# Shaping a minibinder against an Arm DNA-binding domain

An arginine lies midway along an exposed strand of the target, an Arm DNA-binding domain-containing protein from Comamonadaceae. It offers a binder both a backbone to pair with and a long, positively charged side chain.

Target sequence: MAKVVFTAGRVSAFNCPTDKSQAFMWDATAAGLGLRATPAGKPAYVYQGVYQGKDIRLTIGSPGAWTIEQARDKAKA

The starting minibinder, 74 residues long: MSVEGMIEFLEELAKDPNKWVAYKETDEGILDLAVIDGSNALNYKPDGLPDPDGYRIVSVRRAIEIIKEFIAEQ

Computed backbone of the complex, before any changes:
């Protein structure tokens, strides 16, 4: 999946195809913010950052009902 | 979110005694971490991760150390 501008409709419609183990959607507005889904679970916000070529990914499982803007604000941190 | 921002987020999270972190390094070399509640630590099932048995459960403070060690490696 390429980057898209997250909207309530796109976030609510996002799911993982049944023939894949997981799927990612990345926000075009807030760099490093994504949404991760599996066939069995609810999507979760994920943050990915790079330090000198080393990739770190942090999934905040079910932190509560965050708005897109709240997730973007944390991504800017 | 910068890696420093992740550390700052986890520093605040460490104040909550009910939060833990499951982590592993993926085959692609990504350090993959997930925040979990302590009530789920013994029965950890990461939100859709393909290999939940491959994850280790650590305290939030230990996860911060693991991140710092990971970025310091050559």
């Amino acid at each position: 999946m390429a980057k898209v501008v997250f909207t309530a409709g796109r976030v609510s419609a996002f799911n993982c195809p049944t023939d894949k183990s997981q799927a990612f959607m990345w926000d075009a507005t807030a760099a490093g913010l994504g949404l991760r889904a599996t066939p069995a679970g609810k999507p979760a916000y994920v943050y990915q950052g790079v330090y000198q070529g080393k990739d770190i990914r942090l999934t905040i499982g079910s932190p509560g009902a965050w708005t897109i803007e709240q997730a973007r604000d944390k991504a800017k941190a | 979110m910068s890696v420093e921002g992740m550390i700052e987020f986890l520093e605040e999270l460490a104040k909550d005694p009910n939060k833990w972190v499951a982590y592993k390094e993926t085959d692609e070399g990504i350090l993959d971490l997930a925040v979990i509640d302590g009530s789920n630590a013994l029965n950890y099932k990461p939100d859709g991760l393909p290999d939940p048995d491959g994850y280790r459960i650590v305290s939030v403070r230990r996860a911060i150390e693991i991140i710092k060690e990971f970025i310091a490696e050559q």

That arginine is Arg57. The binder's second strand pairs with the backbone of target Asp55, Arg57 and Thr59, while its first and third helices cover target Tyr51, Ile56 and Leu58. Each trial makes one or two swaps in the template, the best design so far. All structures and outcomes here are predictions from a model, with no experiment behind them.

## The paired strand and its flanks

Trial 1 makes I30M, and predicted binding is unchanged. Binder Ile30 rests against target Asp55 and Arg57, and methionine, also nonpolar but unbranched, covers the same residues.

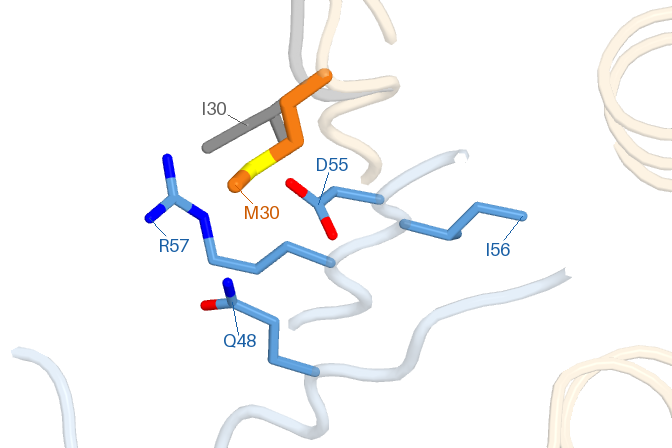
I30M, with the old side chain in gray, the new one in orange, and target Gln48, Asp55, Ile56 and Arg57 in blue. Only one of the repeated predictions is pictured each time, with dashes for its possible hydrogen bonds; the discussion ignores those that don't recur across predictions.

In trial 2, I30Q is computed to be neutral. Glutamine stays against target Asp55 and hydrogen-bonds to Arg57 where isoleucine packs against it. The polar contact may roughly repay the lost packing.

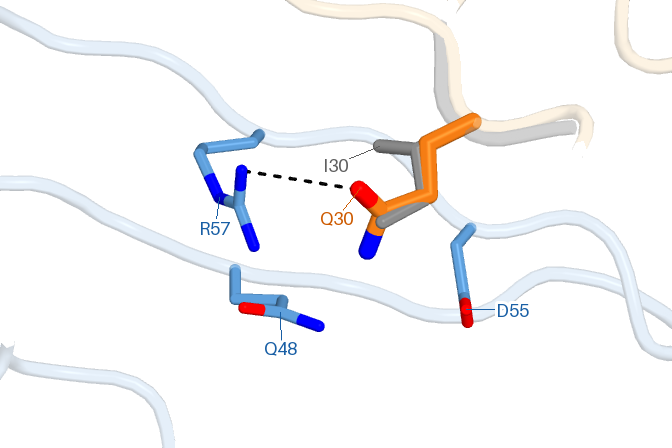
I30Q beside target Gln48, Asp55 and Arg57.

Trial 3, F70Y, leaves predicted binding about the same. In the binder's third helix, either ring lies against target Lys54 and Ile56. Tyrosine adds a hydrogen bond to the backbone of target Asp55, which may gain little because both partners must first give up water.

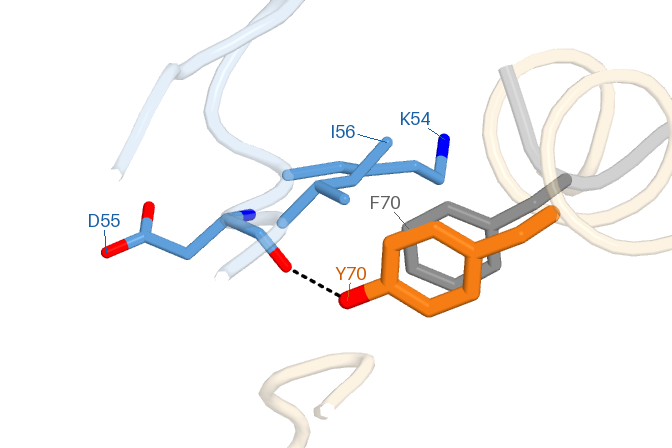
F70Y beside target Lys54, Asp55 and Ile56.

With L49V, trial 4 is about as likely to bind as the template, by the model. Binder Leu49, in a loop, has no lasting contact with the target. Valine grazes target Arg36 and Thr38, and its loop neighbors reach target Lys42 and Gln22, to no evident benefit. The starting design remains the template.

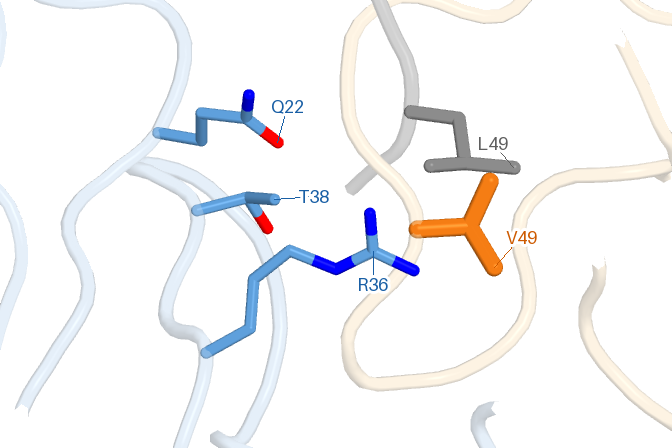
L49V near target Gln22, Arg36 and Thr38.

## The middle of the strand and the outer contacts

Trial 5, L33N+D47R, is predicted to bind more tightly. Binder Asn33 keeps leucine's backbone pairing with target Arg57 and Thr59, adds a hydrogen bond to the Arg57 backbone and packs against target Leu58. A short amide is well suited to reaching a nearby backbone. Binder position 47 has no stable target contact before or after, which makes Asn33 the likelier contributor, though the swaps are not tested separately. Both enter the template.

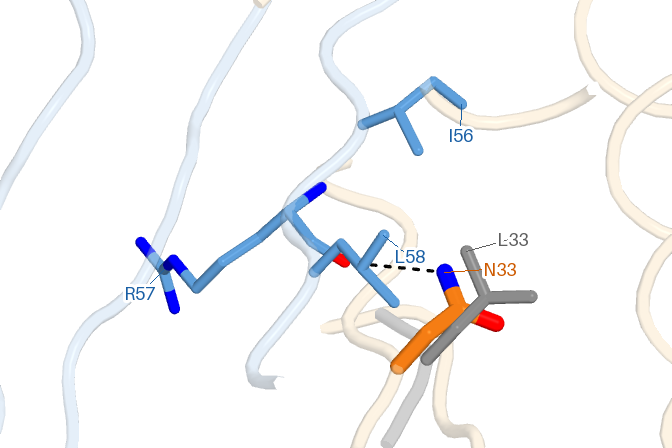
L33N beside target Ile56, Arg57 and Leu58.

Trial 6 combines E4I+E73V, and predicted binding is reduced. Position 4, in the binder's first helix, touches target Tyr51 with either side chain. Near the binder's end, Glu73 only brushes target Lys54, whereas Val73 hydrogen-bonds to it through the backbone. These contacts do not explain the loss, but removing negative charges may matter against a site rich in lysine and arginine.

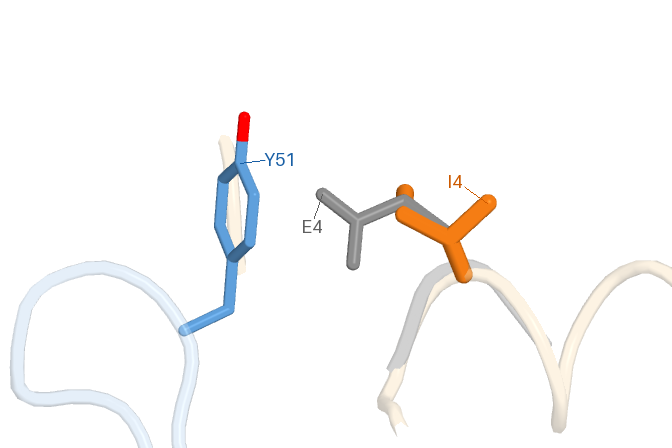
E4I beside target Tyr51.

A34P, in trial 7, makes the design far less likely to bind, by the model. Binder Ala34 merely grazes target Thr59, yet with proline no reliable complex is predicted. Proline lacks an amide hydrogen and restricts the backbone, so it probably distorts the pairing strand.

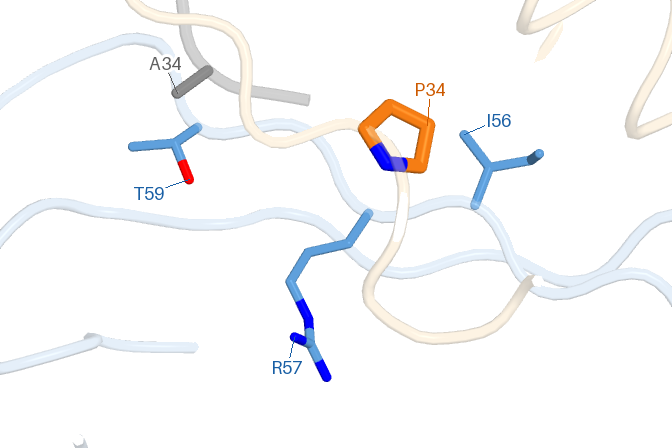
A34P laid onto the template's pose, with target Ile56, Arg57 and Thr59.

Trial 8 makes E73M, which is computed to be unfavorable. A backbone hydrogen bond replaces glutamate's faint contact with target Lys54. Elsewhere, binder Phe9 and Leu10 gain packing against target Trp66 and Leu58, while binder Pro50 leaves target Ser21 and Gln22. Valine and methionine both remove the charge at position 73, so a loose attraction to Lys54 may be useful.

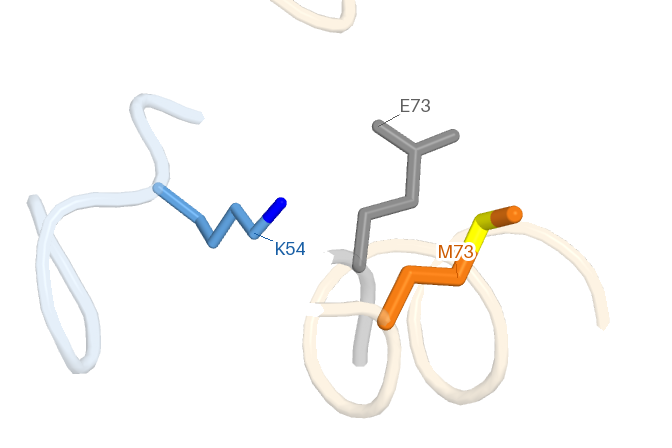
E73M beside target Lys54.

In trial 9, L49S is predicted to destabilize the complex. In this template, binder Leu49 lightly touches target Arg36 and Thr38. Serine loses that touch, and binder Pro50 comes away from target Ser21 and Gln22. Since valine is tolerated in the starting design, a nonpolar side chain may help position this loop.

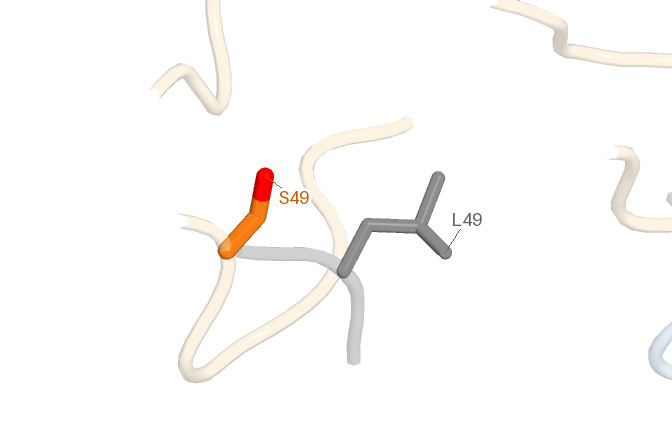
L49S, with the old binder laid onto the new pose and no target residue close enough to draw.

## The strand and the third helix

Trial 10, L31V+I71M, is predicted to bind far more weakly. In the template, binder Leu31 pairs with the backbone of target Asp55 and Arg57 and leans on Ile56, while binder Ile71 covers target Tyr51 and Ile56. The variant cannot be placed with confidence. Both swaps alter the surroundings of Ile56, and this trial alone cannot separate them.

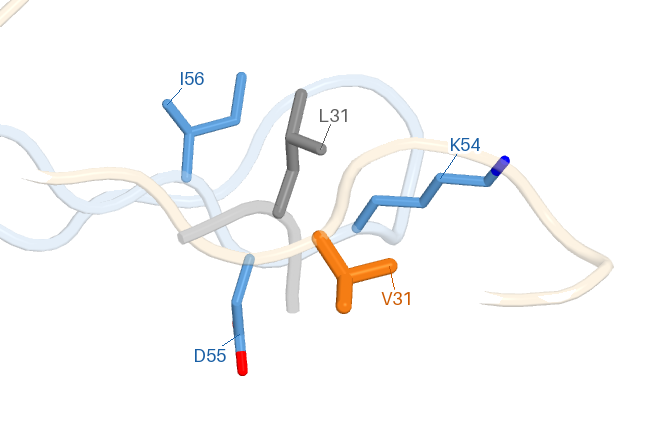
L31V beside target Lys54, Asp55 and Ile56.

For I30S+I71M, trial 11, predicted binding is reduced. Binder Ser30 hydrogen-bonds to the backbone of target Asp55 but no longer reaches Arg57. Binder Met71 keeps target Tyr51 and loses Ile56, and the first helix loses contacts with target Val50 and Tyr51. Thinner packing is a plausible cause, and either swap could be responsible.

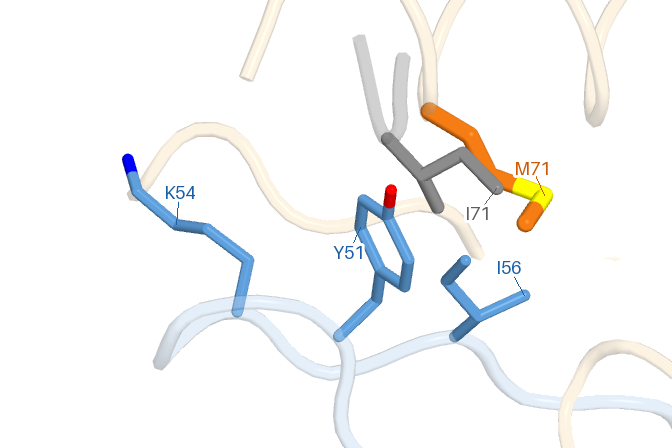
I71M beside target Tyr51, Lys54 and Ile56.

Trial 12 makes D32S+A34L, a pair computed to be strongly unfavorable. Binder Asp32 forms salt bridges with target Arg36 and Arg57, which uncharged serine cannot do. Leucine adds bulk where binder Ala34 just meets target Thr59. No dependable arrangement of the complex emerges, so lost charge, crowding or both could be at fault.

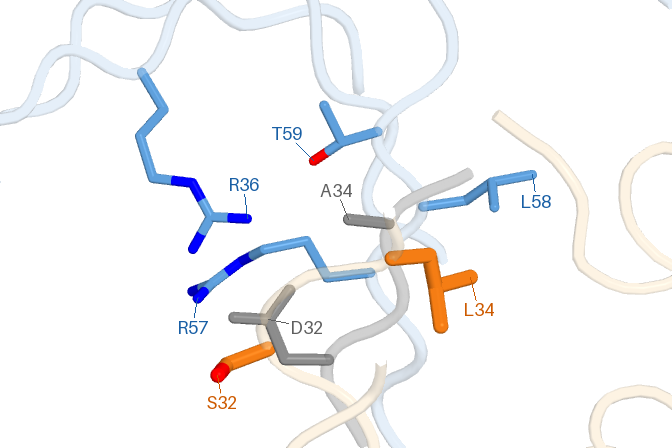
D32S+A34L laid onto the template's pose, with target Arg36, Arg57, Leu58 and Thr59.

With I71W, trial 13 is less likely to bind, by the model. Tryptophan keeps target Tyr51 but trades Ile56 for Gln52. The binder's N-terminal contacts also shift: Met1 and Met6 engage target Tyr51, while binder Val3 leaves target Gly49, Val50 and Ile56. As with methionine, lost contact with Ile56 suggests that compact isoleucine fits position 71 better.

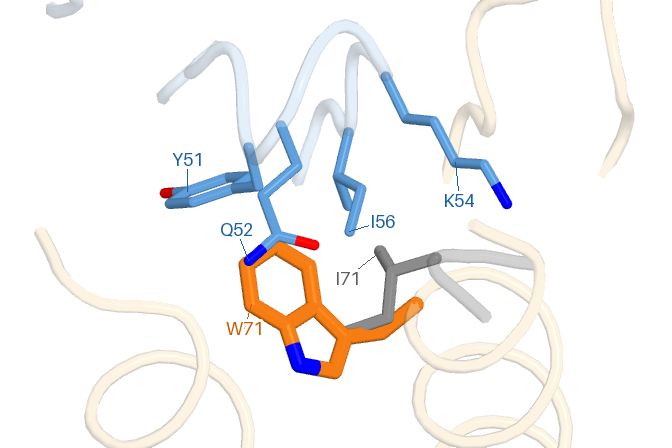
I71W beside target Tyr51, Gln52, Lys54 and Ile56.

Trial 14 makes L31V alone, and predicted binding is sharply reduced. Where leucine pairs with target Asp55 and Arg57 and touches Ile56, valine yields no trustworthy complex. This swap is therefore enough to account for a loss like that of trial 10. Valine generally suits strands, so the problem may be its shorter reach or different shape.

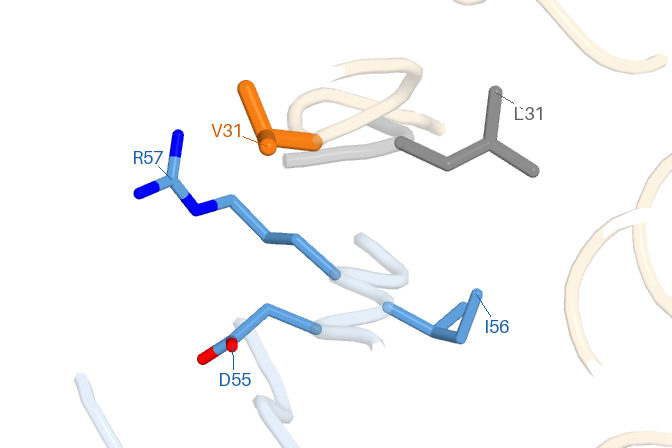
L31V laid onto the template's pose, with target Asp55, Ile56 and Arg57.

## The strand and the binder's ends

Trial 15 applies I30M to the current template, and it is predicted to stabilize the complex. Methionine keeps isoleucine's contacts with target Asp55 and Arg57 and extends to target Gln48. The binder's N-terminal contacts shift as in trial 13, so that shift alone is unlikely to explain the gain. The same swap is neutral in trial 1, where it makes no contact with Gln48, which suggests that its value depends on the L33N+D47R background. Met30 joins the template.

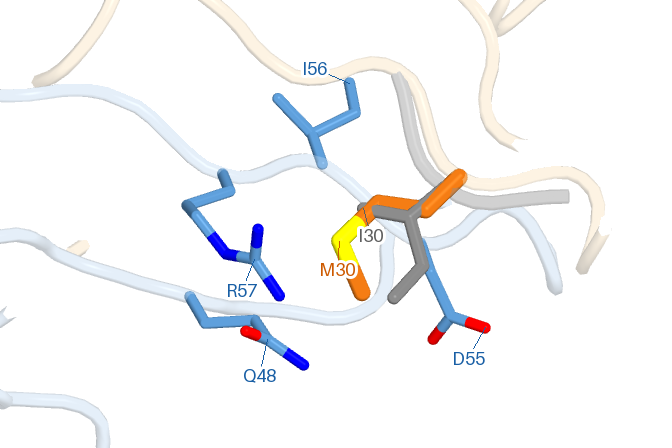
I30M beside target Gln48, Asp55, Ile56 and Arg57.

N33Q+I71P, in trial 16, is predicted to bind much more weakly. Binder Gln33 retains the strand pairing but loses asparagine's extra hydrogen bond to target Arg57 and its packing against Leu58. Binder Pro71 keeps target Tyr51 and Gln52 but loses Ile56. The longer amide may fit poorly and proline may disturb the third helix, though their shares are unknown.

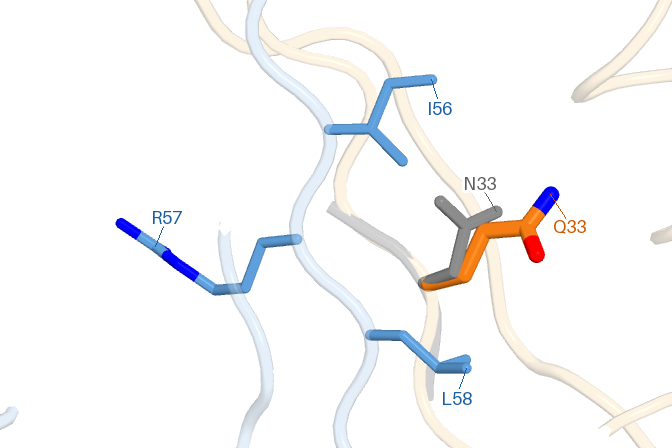
N33Q beside target Ile56, Arg57 and Leu58.

Trial 17 makes M1R+A34Q, and binding is far less likely, by the model. Binder Met1 nestles against target Tyr47, Lys74 and Ala75, with backbone hydrogen bonds to target Tyr47, Tyr51 and Ala75. Arginine holds none of these, perhaps because its charge is unwelcome beside Lys74. Binder Gln34 packs against target Thr59 more fully than alanine does. The lost anchor is the more visible change, but neither swap is isolated.

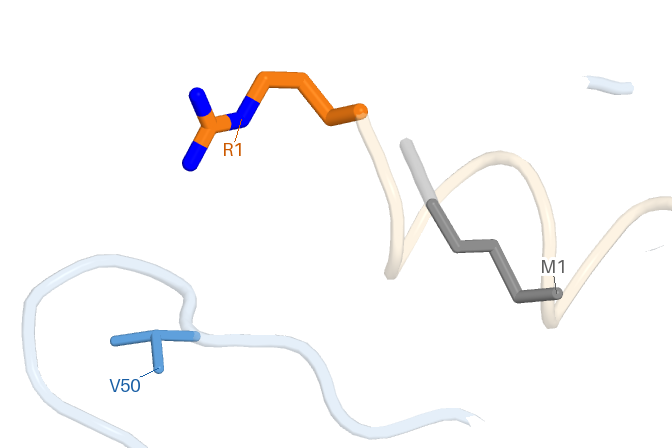
M1R near target Val50, with the old binder laid onto the new pose.

In trial 18, L31E is computed to be highly unfavorable. Binder Leu31 pairs with target Asp55 and Arg57, whereas the glutamate variant finds no convincing placement. A charge is probably costly beside target Ile56 and Asp55. Together with the valine result, this suggests that the position needs both leucine's shape and its nonpolar character.

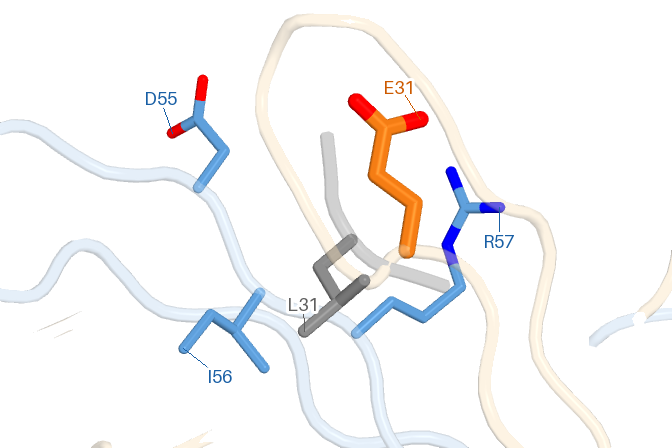
L31E laid onto the template's pose, with target Asp55, Ile56 and Arg57.

## The whole interface

The best design comes from trial 15. It carries I30M+L33N+D47R and is predicted to bind far more tightly than the starting minibinder.

Its sequence: MSVEGMIEFLEELAKDPNKWVAYKETDEGMLDNAVIDGSNALNYKPRGLPDPDGYRIVSVRRAIEIIKEFIAEQ

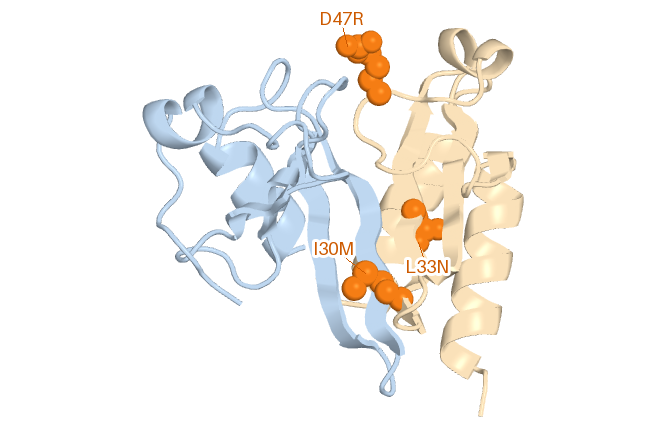
The final complex, with the target in pale blue, the binder in pale orange and the side chains that differ from the start as orange spheres.

The predictions favor a binder strand paired with target Asp55 through Thr59. Along it, they favor methionine at position 30 to span target Gln48, Asp55 and Arg57, and leucine at 31. Judging from paired swaps, they also favor aspartate at 32, facing target Arg36 and Arg57, and asparagine at 33 to reach the Arg57 backbone. Alanine is the safest choice at 34.

Around the strand, the favored binder keeps nonpolar cover: Met1 against target Tyr47, first-helix side chains over target Leu58, an aromatic ring at 70, and Ile71 against target Tyr51 and Ile56. It also keeps a nonpolar residue at 49 and glutamate at 73.

The predictions argue against proline in the strand, valine or glutamate at 31, removing acidic side chains near the target's basic ones, and swaps at 71 that give up target Ile56. An added hydrogen bond does not by itself improve predicted binding, and a neutral swap can be worth repeating once the template changes.